A single arginine on a helix, with two aromatic side chains one turn behind it, gives this site its character: a positive charge at the rim of a greasy patch. The target is a DUF3175 domain-containing protein from Bacteria, and the binder is a nanobody. Both chains are numbered sequentially as shown, so the nanobody positions do not follow an antibody numbering scheme.

Target sequence: MEHDVFKKGSPTAIARSLKRSAEHSHRRKSDPYRSAMSMLVFYINRAGRNLTAARKRKLEAAKGELRRAFGREPG

Starting binder sequence: QVQLVESGGGLVQPGGSLRLSCAASRSASGFFVMGWYRQAPGKERESVASHFGGLGIIYADSVKGRFTISRDNAKNTVYLQMNSLKPEDTAVYYCTTAGYGSTSESWGQGTQVTVSS

The two are predicted to dock like this:
């Protein structure tokens, strides 16, 4: 079975996995938070017409968890 | 300044197959997503398939089970294998990419796919 970060069971699990992926890919050349958030936003936009309401809520909640994982509180 | 070149479009009968290719002008390892959109006349562009590398793959519900996206990072190329084609798959198919940290996509010029009896 293919590993799919965006289908993990909780917003926290999604956020942790995206943070790890962004840090691994961009350690020295770009802001890992921006990269992780961009990955999530692009996924939502690309999948949005085909997401169930439940999956969309989970992915939107993952934005908040991603901010927390990088120490970025909502303003 | 990435250049994307699509190929493999054409005219095909219903039930037929086509394989689209999209070659990028620079290393695909710098792109977190490569994918395909399509636009039929008079309709908005829609996402068909997106390959997020090891993070996952998305297909539109209308093509799931019929289309397969794959990437060859050594060749900086993304492919779309289209099987069991239907007239409603007729559209211009665009290759797209986005790099890590980017908020915008690069787009190819498009390749026409026509499914007609």
């Amino acid at each position: 079975m293919e590993h799919d970060v965006f289908k993990k069971g909780s917003p926290t699990a999604i956020a942790r996995s995206l943070k790890r992926s962004a840090e691994h890919s961009h350690r020295r050349k770009s802001d890992p938070y921006r990269s992780a958030m961009s990955m999530l936003v692009f996924y939502i936009n690309r999948a949005g017409r085909n997401l169930t309401a439940a999956r969309k809520r989970k992915l939107e909640a993952a934005k908040g968890e991603l901010r927390r994982a990088f120490g970025r509180e909502p303003g | 300044q990435v250049q994307l070149v699509e190929s493999g479009g054409g005219l095909v009968q219903p039930g037929g197959s086509l394989r689209l290719s999209c070659a990028a002008s620079r290393s695909a390892s710098g792109f977190f997503v490569m994918g395909w959109y399509r636009q039929a006349p008079g309709k908005e562009r829609e996402s068909v398939a997106s390959h997020f590398g090891g993070l996952g793959i998305i297909y539109a519900d209308s093509v799931k089970g019929r289309f397969t996206i794959s990437r060859d990072n050594a060749k900086n190329t993304v492919y779309l294998q289209m099987n069991s084609l239907k007239p409603e798959d007729t559209a211009v198919y665009y290759c797209t990419t986005a790099g890590y940290g980017s908020t915008s996509e690069s787009w190819g010029q498009g390749t026409q796919v026509t499914v007609s009896s």

The arginine is target Arg46, and its aromatic neighbours are target Phe42 and Tyr43. In the starting complex, binder Tyr37, Ser50 and Thr96 hydrogen-bond to Arg46, and binder Glu105 forms a salt bridge with it. Binder Phe52, in CDR2, packs on target Phe6, Phe42 and Tyr43, while binder Phe32, in CDR1, covers target Met39 and Phe42. Binder Leu55 pairs backbone to backbone with target Val5, in the loop before the helices.

Structures and outcomes alike are computed, not measured: each reported effect rests on how a structure prediction model scores the interface. Each step is compared with the parent, the best design so far.

### Step 1: p.Gly56Ala

Gly56 lies in CDR2 of the binder and only grazes target Asp4. The swap adds a single methyl group. When p.Gly56Ala is modelled, the complex with the target is predicted to be stabilized, and the swap is carried forward. Ala56 now packs on target Asp4, Phe6 and Tyr43, although binder Phe52 gives up its contact with Phe6. The small added nonpolar surface probably fills space that glycine leaves open.

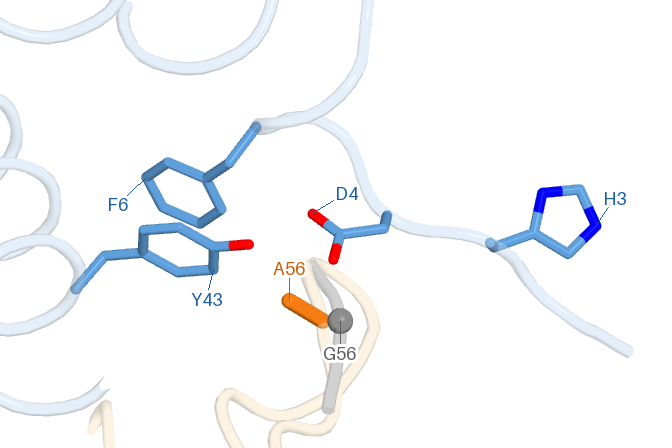
Close-up of p.Gly56Ala, with the old side chain in gray, the new one in orange and target residues His3, Asp4, Phe6 and Tyr43 in blue. The close-ups each come from a single predicted structure, whose polar contacts are dashed; a bond that most other predictions lack is treated as absent in the text.

### Step 2: p.Leu55Pro with p.Ser104Trp

Leu55, in CDR2, shares a backbone hydrogen bond with target Val5 and packs on target Val5 and Ser21. Ser104, in CDR3, sits at the edge of target Phe42. Probably, the paired swap leaves the binder binding the target far less tightly, as the model sees it, and the parent stands. The prediction settles on no reliable arrangement, so new contacts cannot be read. Proline restricts backbone hydrogen bonding, which may hurt at position 55, but the tryptophan could equally be at fault.

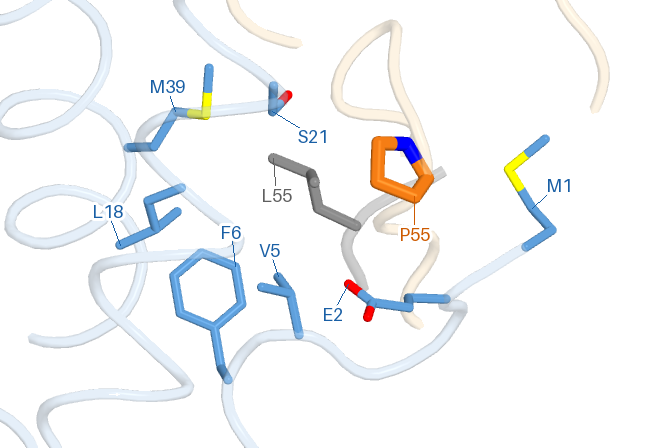
Close-up of p.Leu55Pro, with target residues including Val5, Phe6, Leu18, Ser21 and Met39.

### Step 3: p.Phe52Leu

In the parent, Phe52 of CDR2 packs on target Phe42, Tyr43 and Arg46. The swap replaces its ring with a smaller, branched aliphatic side chain. With p.Phe52Leu logged, predicted affinity for the target worsens, and the swap is dropped. Leu52 keeps only Tyr43. Binder Val33 gains Phe42, but Phe32 loses Ser38, Ala56 loses Asp4, and the backbone hydrogen bond from Ser102 to Ser38 disappears. Leucine probably offers too little surface, and no aromatic face, to cover this patch.

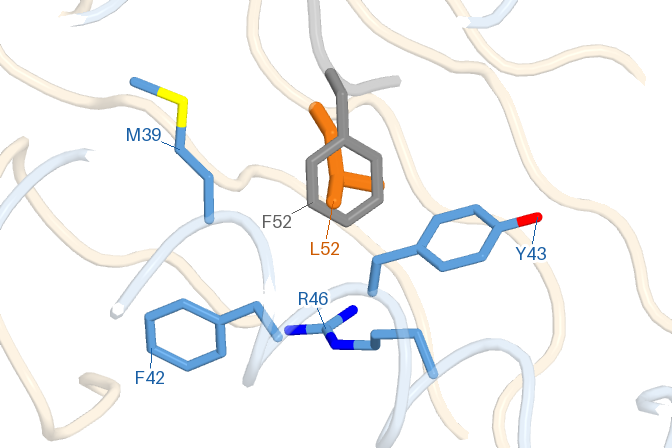
Close-up of p.Phe52Leu, with target residues Met39, Phe42, Tyr43 and Arg46.

### Step 4: p.Ser29Gln with p.Gly30Asp

Ser29 and Gly30 are neighbours in CDR1, and both merely skirt target Arg27. Once the double variant is adopted, the binder is expected to bind the target more tightly, and both swaps enter the parent. Asp30 packs on Arg27 and forms a salt bridge with it, whereas Gln29 stays as marginal as the serine was. The new pairing of opposite charges is the likelier source of the gain, though the two swaps are not separated.

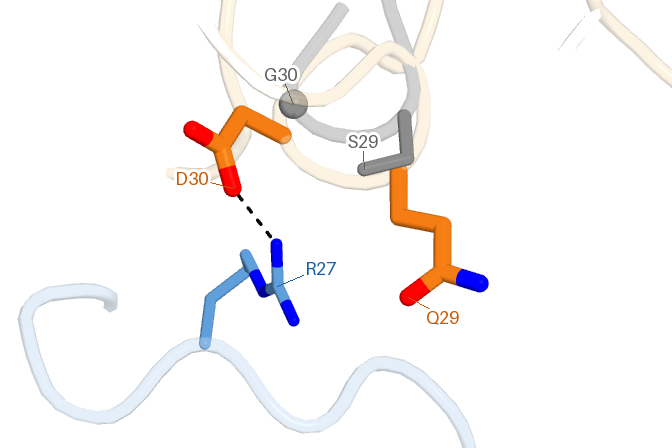
Close-up of p.Gly30Asp and p.Ser29Gln, with target residue Arg27.

### Step 5: p.Gln29Ser with p.Asp30Ser and p.Phe52Leu

This step takes Gln29 back to serine, replaces Asp30 and its salt bridge to target Arg27 with another serine, and again exchanges Phe52, which packs on target Phe42, Tyr43 and Arg46. The triple variant against the parent: predicted weaker, so it is set aside. Neither serine holds a steady contact, and Leu52 again keeps only Tyr43. Val33 gains Phe42 and Leu55 gains Met39, while Phe32 loses Ser38, Tyr100 loses Ser25 and Gly101 loses its backbone hydrogen bond to Ser35. Lost charge pairing and lost aromatic surface may both contribute; their shares cannot be told apart.

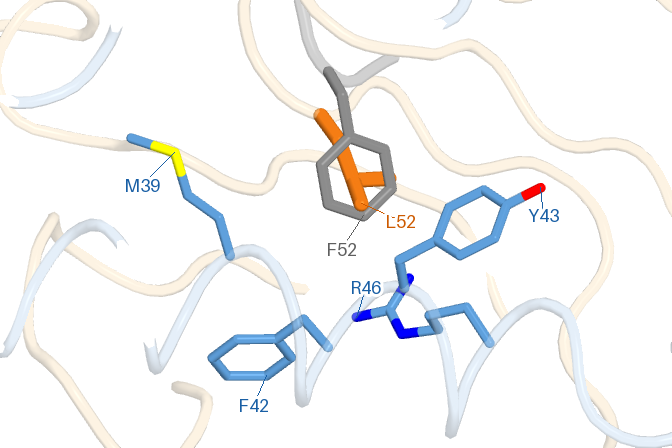
Close-up of p.Phe52Leu, with target residues Met39, Phe42, Tyr43 and Arg46.

### Step 6: p.Phe52Asp

Here Phe52, with its packing on target Phe42, Tyr43 and Arg46, gives way to a short, charged side chain. When p.Phe52Asp is modelled, the complex with the target is predicted to be strongly destabilized, and the parent is retained. No dependable pose emerges from which to read contacts. An acid might be thought to suit nearby Arg46, but it cannot replace the ring's nonpolar surface against Phe42 and Tyr43, which is the probable difficulty.

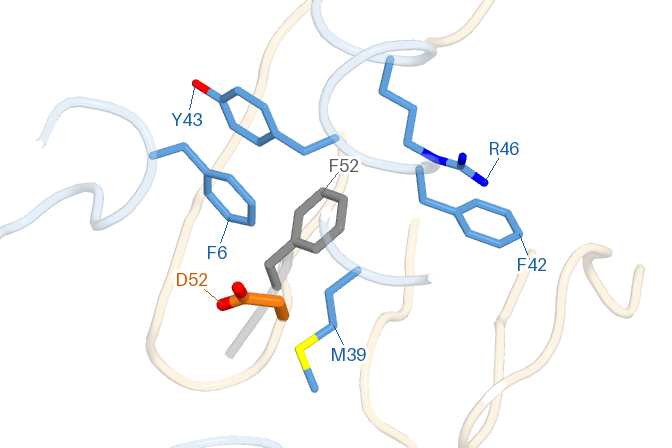
Close-up of p.Phe52Asp, the variant laid onto the earlier design's pose, with target residues Phe6, Met39, Phe42, Tyr43 and Arg46.

### Step 7: p.Tyr59Arg

Tyr59, near the end of CDR2, comes only marginally close to target Asn50. The swap exchanges an aromatic side chain for a long, positively charged one. Probably, p.Tyr59Arg leaves the binder binding the target just as tightly, by prediction, and the parent is unchanged. Arg59 is no closer to Asn50 than the tyrosine was. A side chain this far out on the rim likely has little to gain or lose.

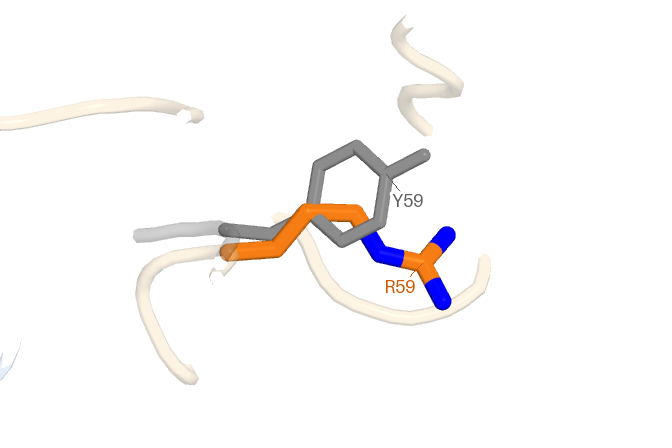
Close-up of p.Tyr59Arg, where no target residue is close enough to be drawn.

### Step 8: p.Phe32Leu

Phe32, in CDR1, packs on target Ser38, Met39 and Phe42. The swap keeps a nonpolar side chain but removes the ring. With p.Phe32Leu logged, predicted affinity for the target worsens, and phenylalanine stays. Leu32 reaches only Met39. Leu55 picks up a contact with Met39, while Tyr100 lets go of Arg27. The smaller side chain probably leaves part of the helix surface uncovered.

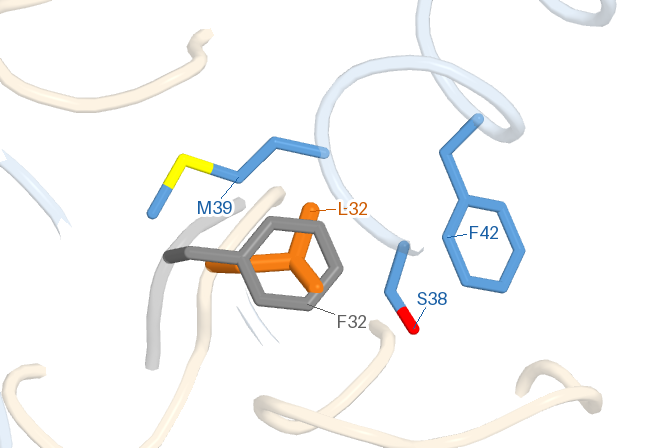
Close-up of p.Phe32Leu, with target residues Ser38, Met39 and Phe42.

### Step 9: p.Gly54Glu

Gly54, at the tip of CDR2, has no more than a glancing contact with target Glu2. The swap introduces a long, acidic side chain. Once the p.Gly54Glu variant is adopted, the binder is predicted to bind the target as before, and the parent is kept. Glu54 lies loosely beside target His3, and Leu55 gains packing on Met39. With no firm contact of its own, the new charge probably counts for little.

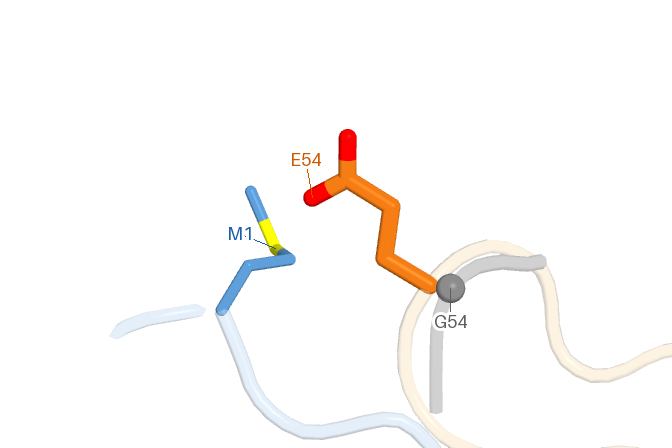
Close-up of p.Gly54Glu, with target residue Met1.

### Step 10: p.Phe52Val

Position 52 is exchanged once more, Phe52 still packing on target Phe42, Tyr43 and Arg46. Valine is nonpolar, but shorter than leucine. p.Phe52Val against the parent: predicted much weaker, and the swap is not kept. The model gives no trustworthy placement for the variant. Valine is probably too small to span the patch, so being nonpolar does not seem to be enough here.

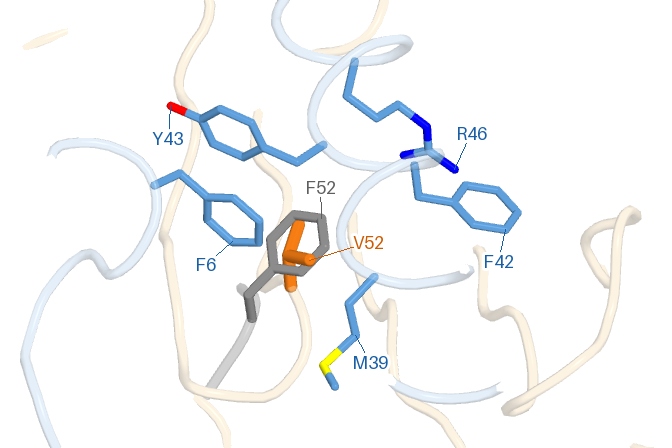
Close-up of p.Phe52Val, with target residues Phe6, Met39, Phe42, Tyr43 and Arg46.

### Step 11: p.Leu55Asn with p.Ile58Leu and p.Glu105Gln

Leu55 has its backbone bond to target Val5 and its packing on Val5 and Ser21; Ile58 packs on target Tyr43, Arg46 and Ala47; Glu105, in CDR3, packs on target Phe42 and forms a salt bridge with Arg46. When the three swaps are modelled together, the complex with the target is predicted to be destabilized, and none is kept. Asn55 packs on His3 instead, Leu58 preserves every contact of the isoleucine, and Gln105 trades the salt bridge for a hydrogen bond. Val33 gains Arg46, Ala56 loses Asp4 and Tyr43, and Tyr100 loses Arg27. The polar residue at 55 is a plausible cause, but not an isolated one.

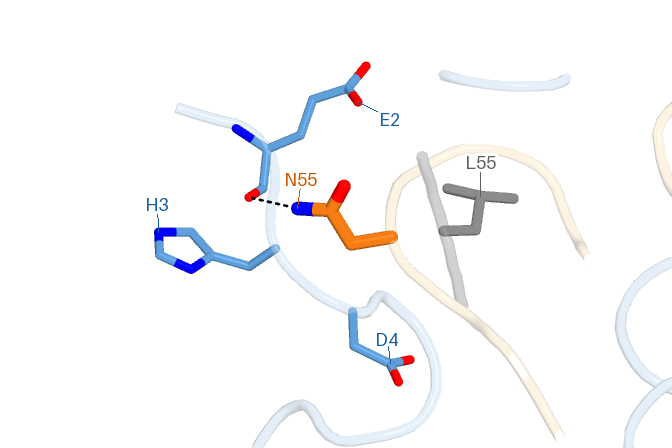
Close-up of p.Leu55Asn, the old binder laid onto the new pose, with target residues Glu2, His3 and Asp4.

### Step 12: p.Ser50Arg

Ser50, in CDR2, hydrogen-bonds to target Arg46. The swap puts a large, positively charged side chain in its place. Probably, p.Ser50Arg leaves the binder binding the target far less tightly, on the model's evidence, and serine is retained. No reliable pose is available. Two like charges brought together, with added bulk, offer a likely explanation.

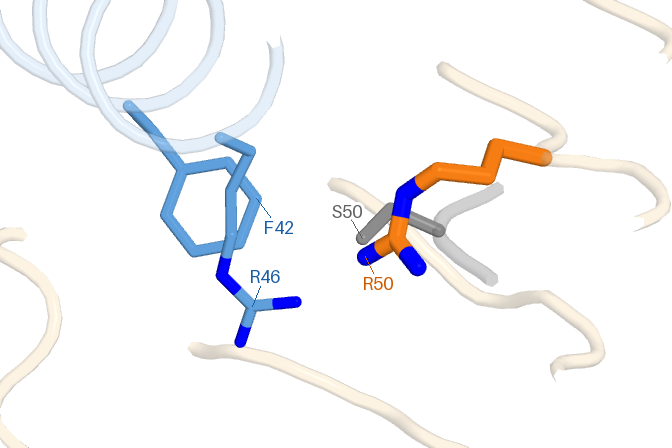
Close-up of p.Ser50Arg, with target residues Phe42 and Arg46.

### Step 13: p.Ile58Val

Ile58, in CDR2, packs on target Tyr43, Arg46 and Ala47. The swap trims it by one carbon. With p.Ile58Val logged, predicted affinity for the target is maintained, and the parent stays as it is. Val58 still packs on Tyr43 and Ala47, though no longer on Arg46. The two side chains are similar in shape and both nonpolar, which probably explains the tolerance.

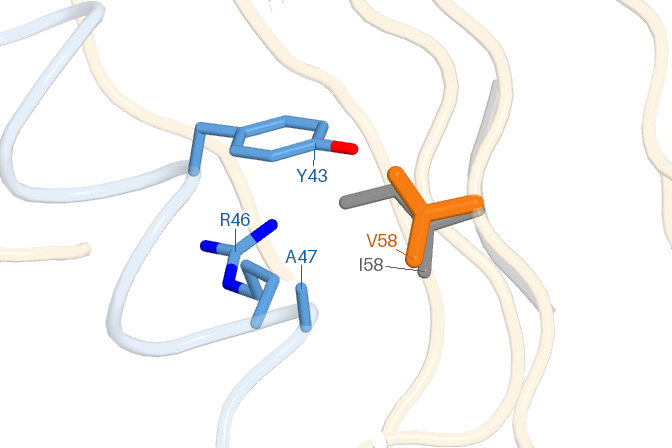
Close-up of p.Ile58Val, with target residues Tyr43, Arg46 and Ala47.

### Step 14: p.Gly54Asp with p.Tyr100Asn

Gly54 passes near target Glu2, while Tyr100, in CDR3, packs on target Ser25, Arg27, Ser35 and Met39. Once the double variant is adopted, the binder is expected to bind the target more loosely, and neither swap is carried forward. Asp54 sits loosely by His3. Asn100 hydrogen-bonds to Ser35 but loses the packing; the Asp30 salt bridge to Arg27 and Gly101's backbone bond to Ser35 also go. One polar contact probably does not repay the lost aromatic surface, although the swaps are not separated.

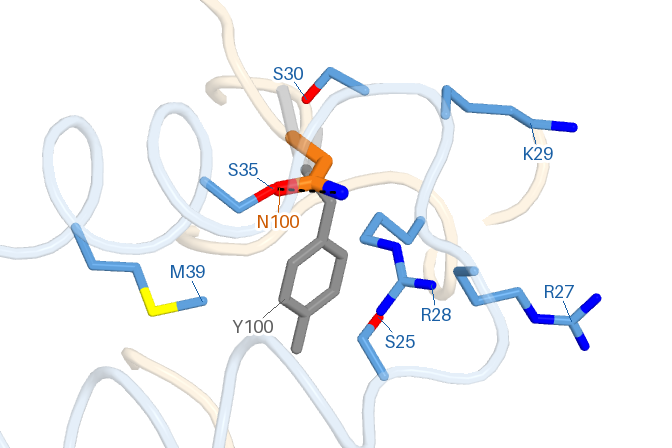
Close-up of p.Tyr100Asn, with target residues including Ser25, Arg27, Ser35 and Met39.

### Step 15: p.Tyr59Phe with p.Tyr100Leu and p.Thr103Asn

Tyr59 is marginal to target Asn50, Tyr100 packs on target Ser25, Arg27, Ser35 and Met39, and Thr103, in CDR3, skims Ser38 and Phe42. The triple variant against the parent: predicted weaker, and all three swaps are dropped. Phe59 is as marginal as before, Leu100 packs on Arg28, Ser35 and Met39, and Asn103 holds nothing steadily. Asp30 loses its salt bridge, Phe32 loses Ser38 and Leu55 loses Ser21. The missing ring at 100 may again matter, but the combination leaves this open.

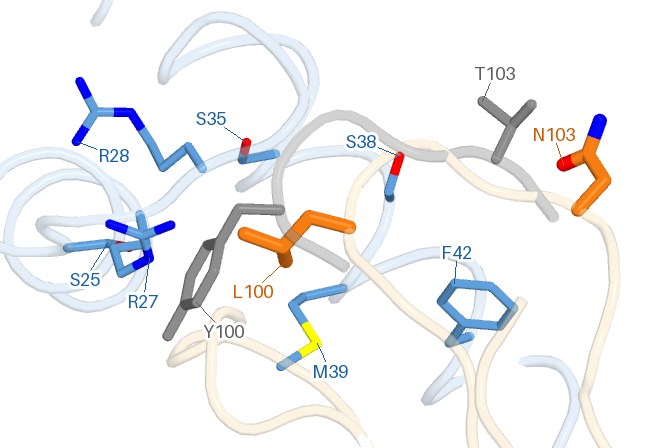
Close-up of p.Tyr100Leu and p.Thr103Asn, with target residues including Arg27, Arg28, Ser35, Met39 and Phe42.

### Step 16: p.Phe52Leu with p.Ser104Thr

Phe52 packs on target Phe42, Tyr43 and Arg46, and Ser104 only brushes Phe42. When the pair is modelled, the complex with the target is predicted to be strongly destabilized, and the parent stands. Leu52 keeps Tyr43 alone, and Thr104 has no steady contact. Gln29 gains Arg27, Val33 gains Phe42 and Leu55 gains Met39; Phe32 loses Ser38 and Phe42, and Tyr100 loses Ser25. The smaller side chain at 52 probably contributes, but the contacts do not explain so large a drop.

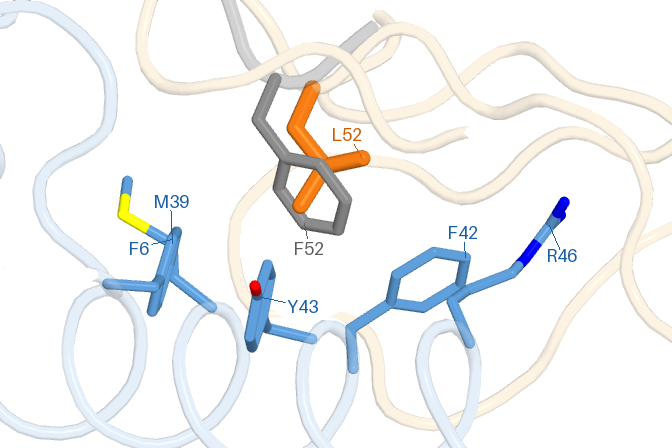
Close-up of p.Phe52Leu, with target residues Phe6, Met39, Phe42, Tyr43 and Arg46.

### Step 17: p.Gln29Asn with p.Phe32Thr

Gln29 lies at the margin of target Arg27, and Phe32 packs on target Ser38, Met39 and Phe42. Probably, the double swap leaves the binder binding the target less tightly, according to the prediction, and it is not adopted. Asn29 hovers near His26 and Arg28, and Thr32 touches only Met39. Leu55 gains Met39, but the Asp30 salt bridge vanishes and Tyr100 loses Arg27 and Met39. Threonine's small, partly polar side chain is probably a poor substitute for the ring, with the share of position 29 unknown.

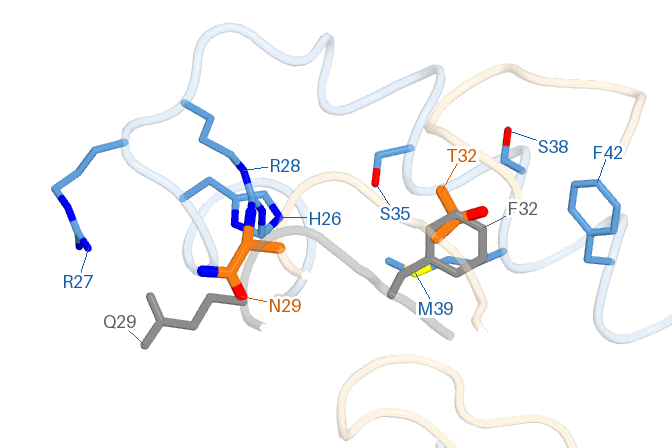
Close-up of p.Phe32Thr and p.Gln29Asn, with target residues including Arg27, Arg28, Ser38, Met39 and Phe42.

### Step 18: p.Gly54Glu with p.Gly99Ala and p.Glu105Ser

Gly54 barely reaches target Glu2, Gly99 in CDR3 has no steady contact, and Glu105 packs on target Phe42 and holds a salt bridge with Arg46. With the three swaps logged, predicted affinity for the target improves, and all three join the parent. Glu54 stays loosely beside His3, Ala99 still touches nothing steadily, and Ser105 only grazes Phe42 and Arg46. Thr103 gains packing on Arg34. A salt bridge is lost and little replaces it, so the contacts do not explain the gain, nor can it be assigned to one swap.

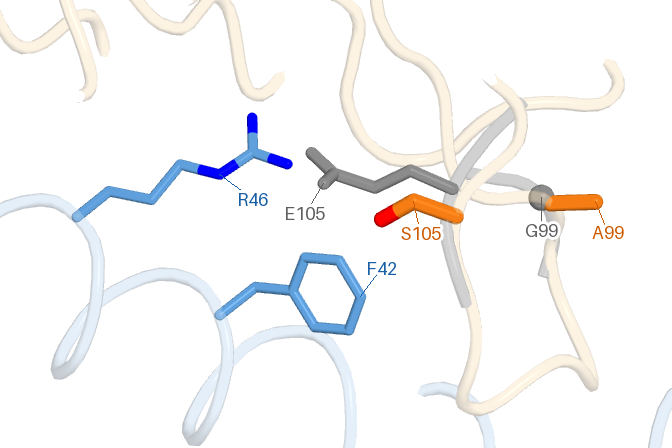
Close-up of p.Glu105Ser and p.Gly99Ala, with target residues Phe42 and Arg46.

### Step 19: p.Phe32Tyr with p.Leu55Ala

Phe32 packs on target Ser38, Met39 and Phe42, and Leu55 combines its backbone bond to target Val5 with packing on Val5 and Ser21. Once the double variant is adopted, the binder is predicted to bind the target far more loosely, and the parent is retained. No dependable pose is found. Alanine's loss of nonpolar surface at 55 is one possible cause; the added hydroxyl at 32 is another.

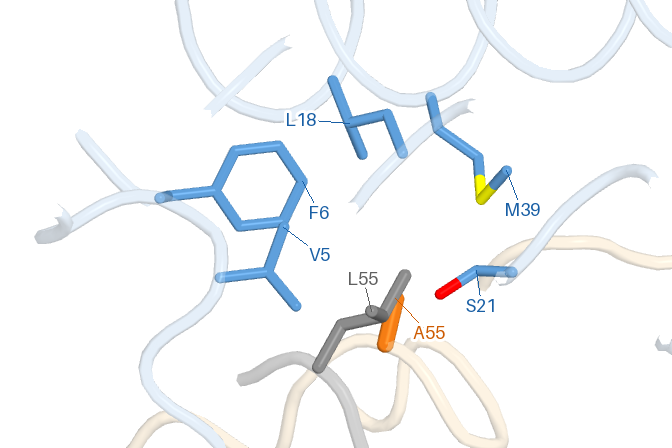
Close-up of p.Leu55Ala, with target residues Val5, Phe6, Leu18, Ser21 and Met39.

### The design that stands

The best design overall is the parent left by step 18. It differs from the start by p.Ser29Gln, p.Gly30Asp, p.Gly54Glu, p.Gly56Ala, p.Gly99Ala and p.Glu105Ser. It is predicted to bind far better than the start, though its modelled interface earns only moderate confidence.

Final binder sequence: QVQLVESGGGLVQPGGSLRLSCAASRSAQDFFVMGWYRQAPGKERESVASHFGELAIIYADSVKGRFTISRDNAKNTVYLQMNSLKPEDTAVYYCTTAAYGSTSSSWGQGTQVTVSS

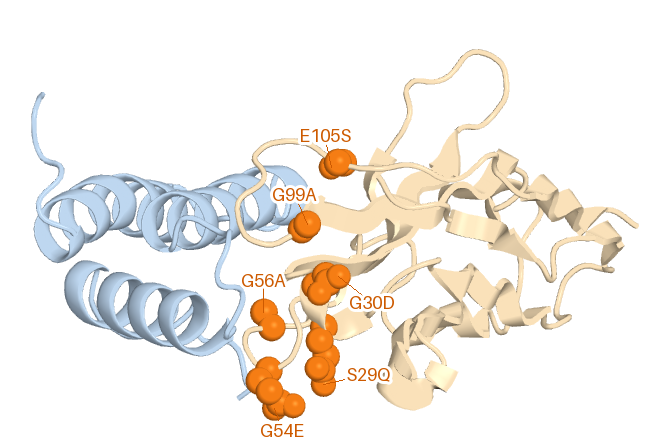
The whole final complex, with the target in pale blue, the binder in pale orange and the side chains that differ from the start as orange spheres.

### What this target wants from a binder

The predictions favor a large aromatic side chain at binder position 52, against target Phe42 and Tyr43. Leucine, valine and aspartate each fall short there on their own. Phenylalanine is also favored at 32, over target Ser38, Met39 and Phe42: leucine alone is worse, while threonine and tyrosine fail only in company. Tyrosine at 100 looks valuable for its broad packing, but both of its replacements come with other swaps.

Beside target Arg46, the predictions favor a small, polar serine at 50 and warn against a positive charge. An acid at 105 seems dispensable, since serine there belongs to an improved combination. Across the site, an acid at 30 suits target Arg27, with the caveat that it arrives together with Gln29.

In CDR2, alanine at 56 is favored over glycine. Leucine at 55 appears worth keeping for its contacts with target Val5 and Ser21, although every replacement there is tested alongside others. Position 58 accepts isoleucine or valine equally. Positions 54 and 59 tolerate the charged residues tried singly, glutamate and arginine, and so offer room for change rather than a source of predicted affinity.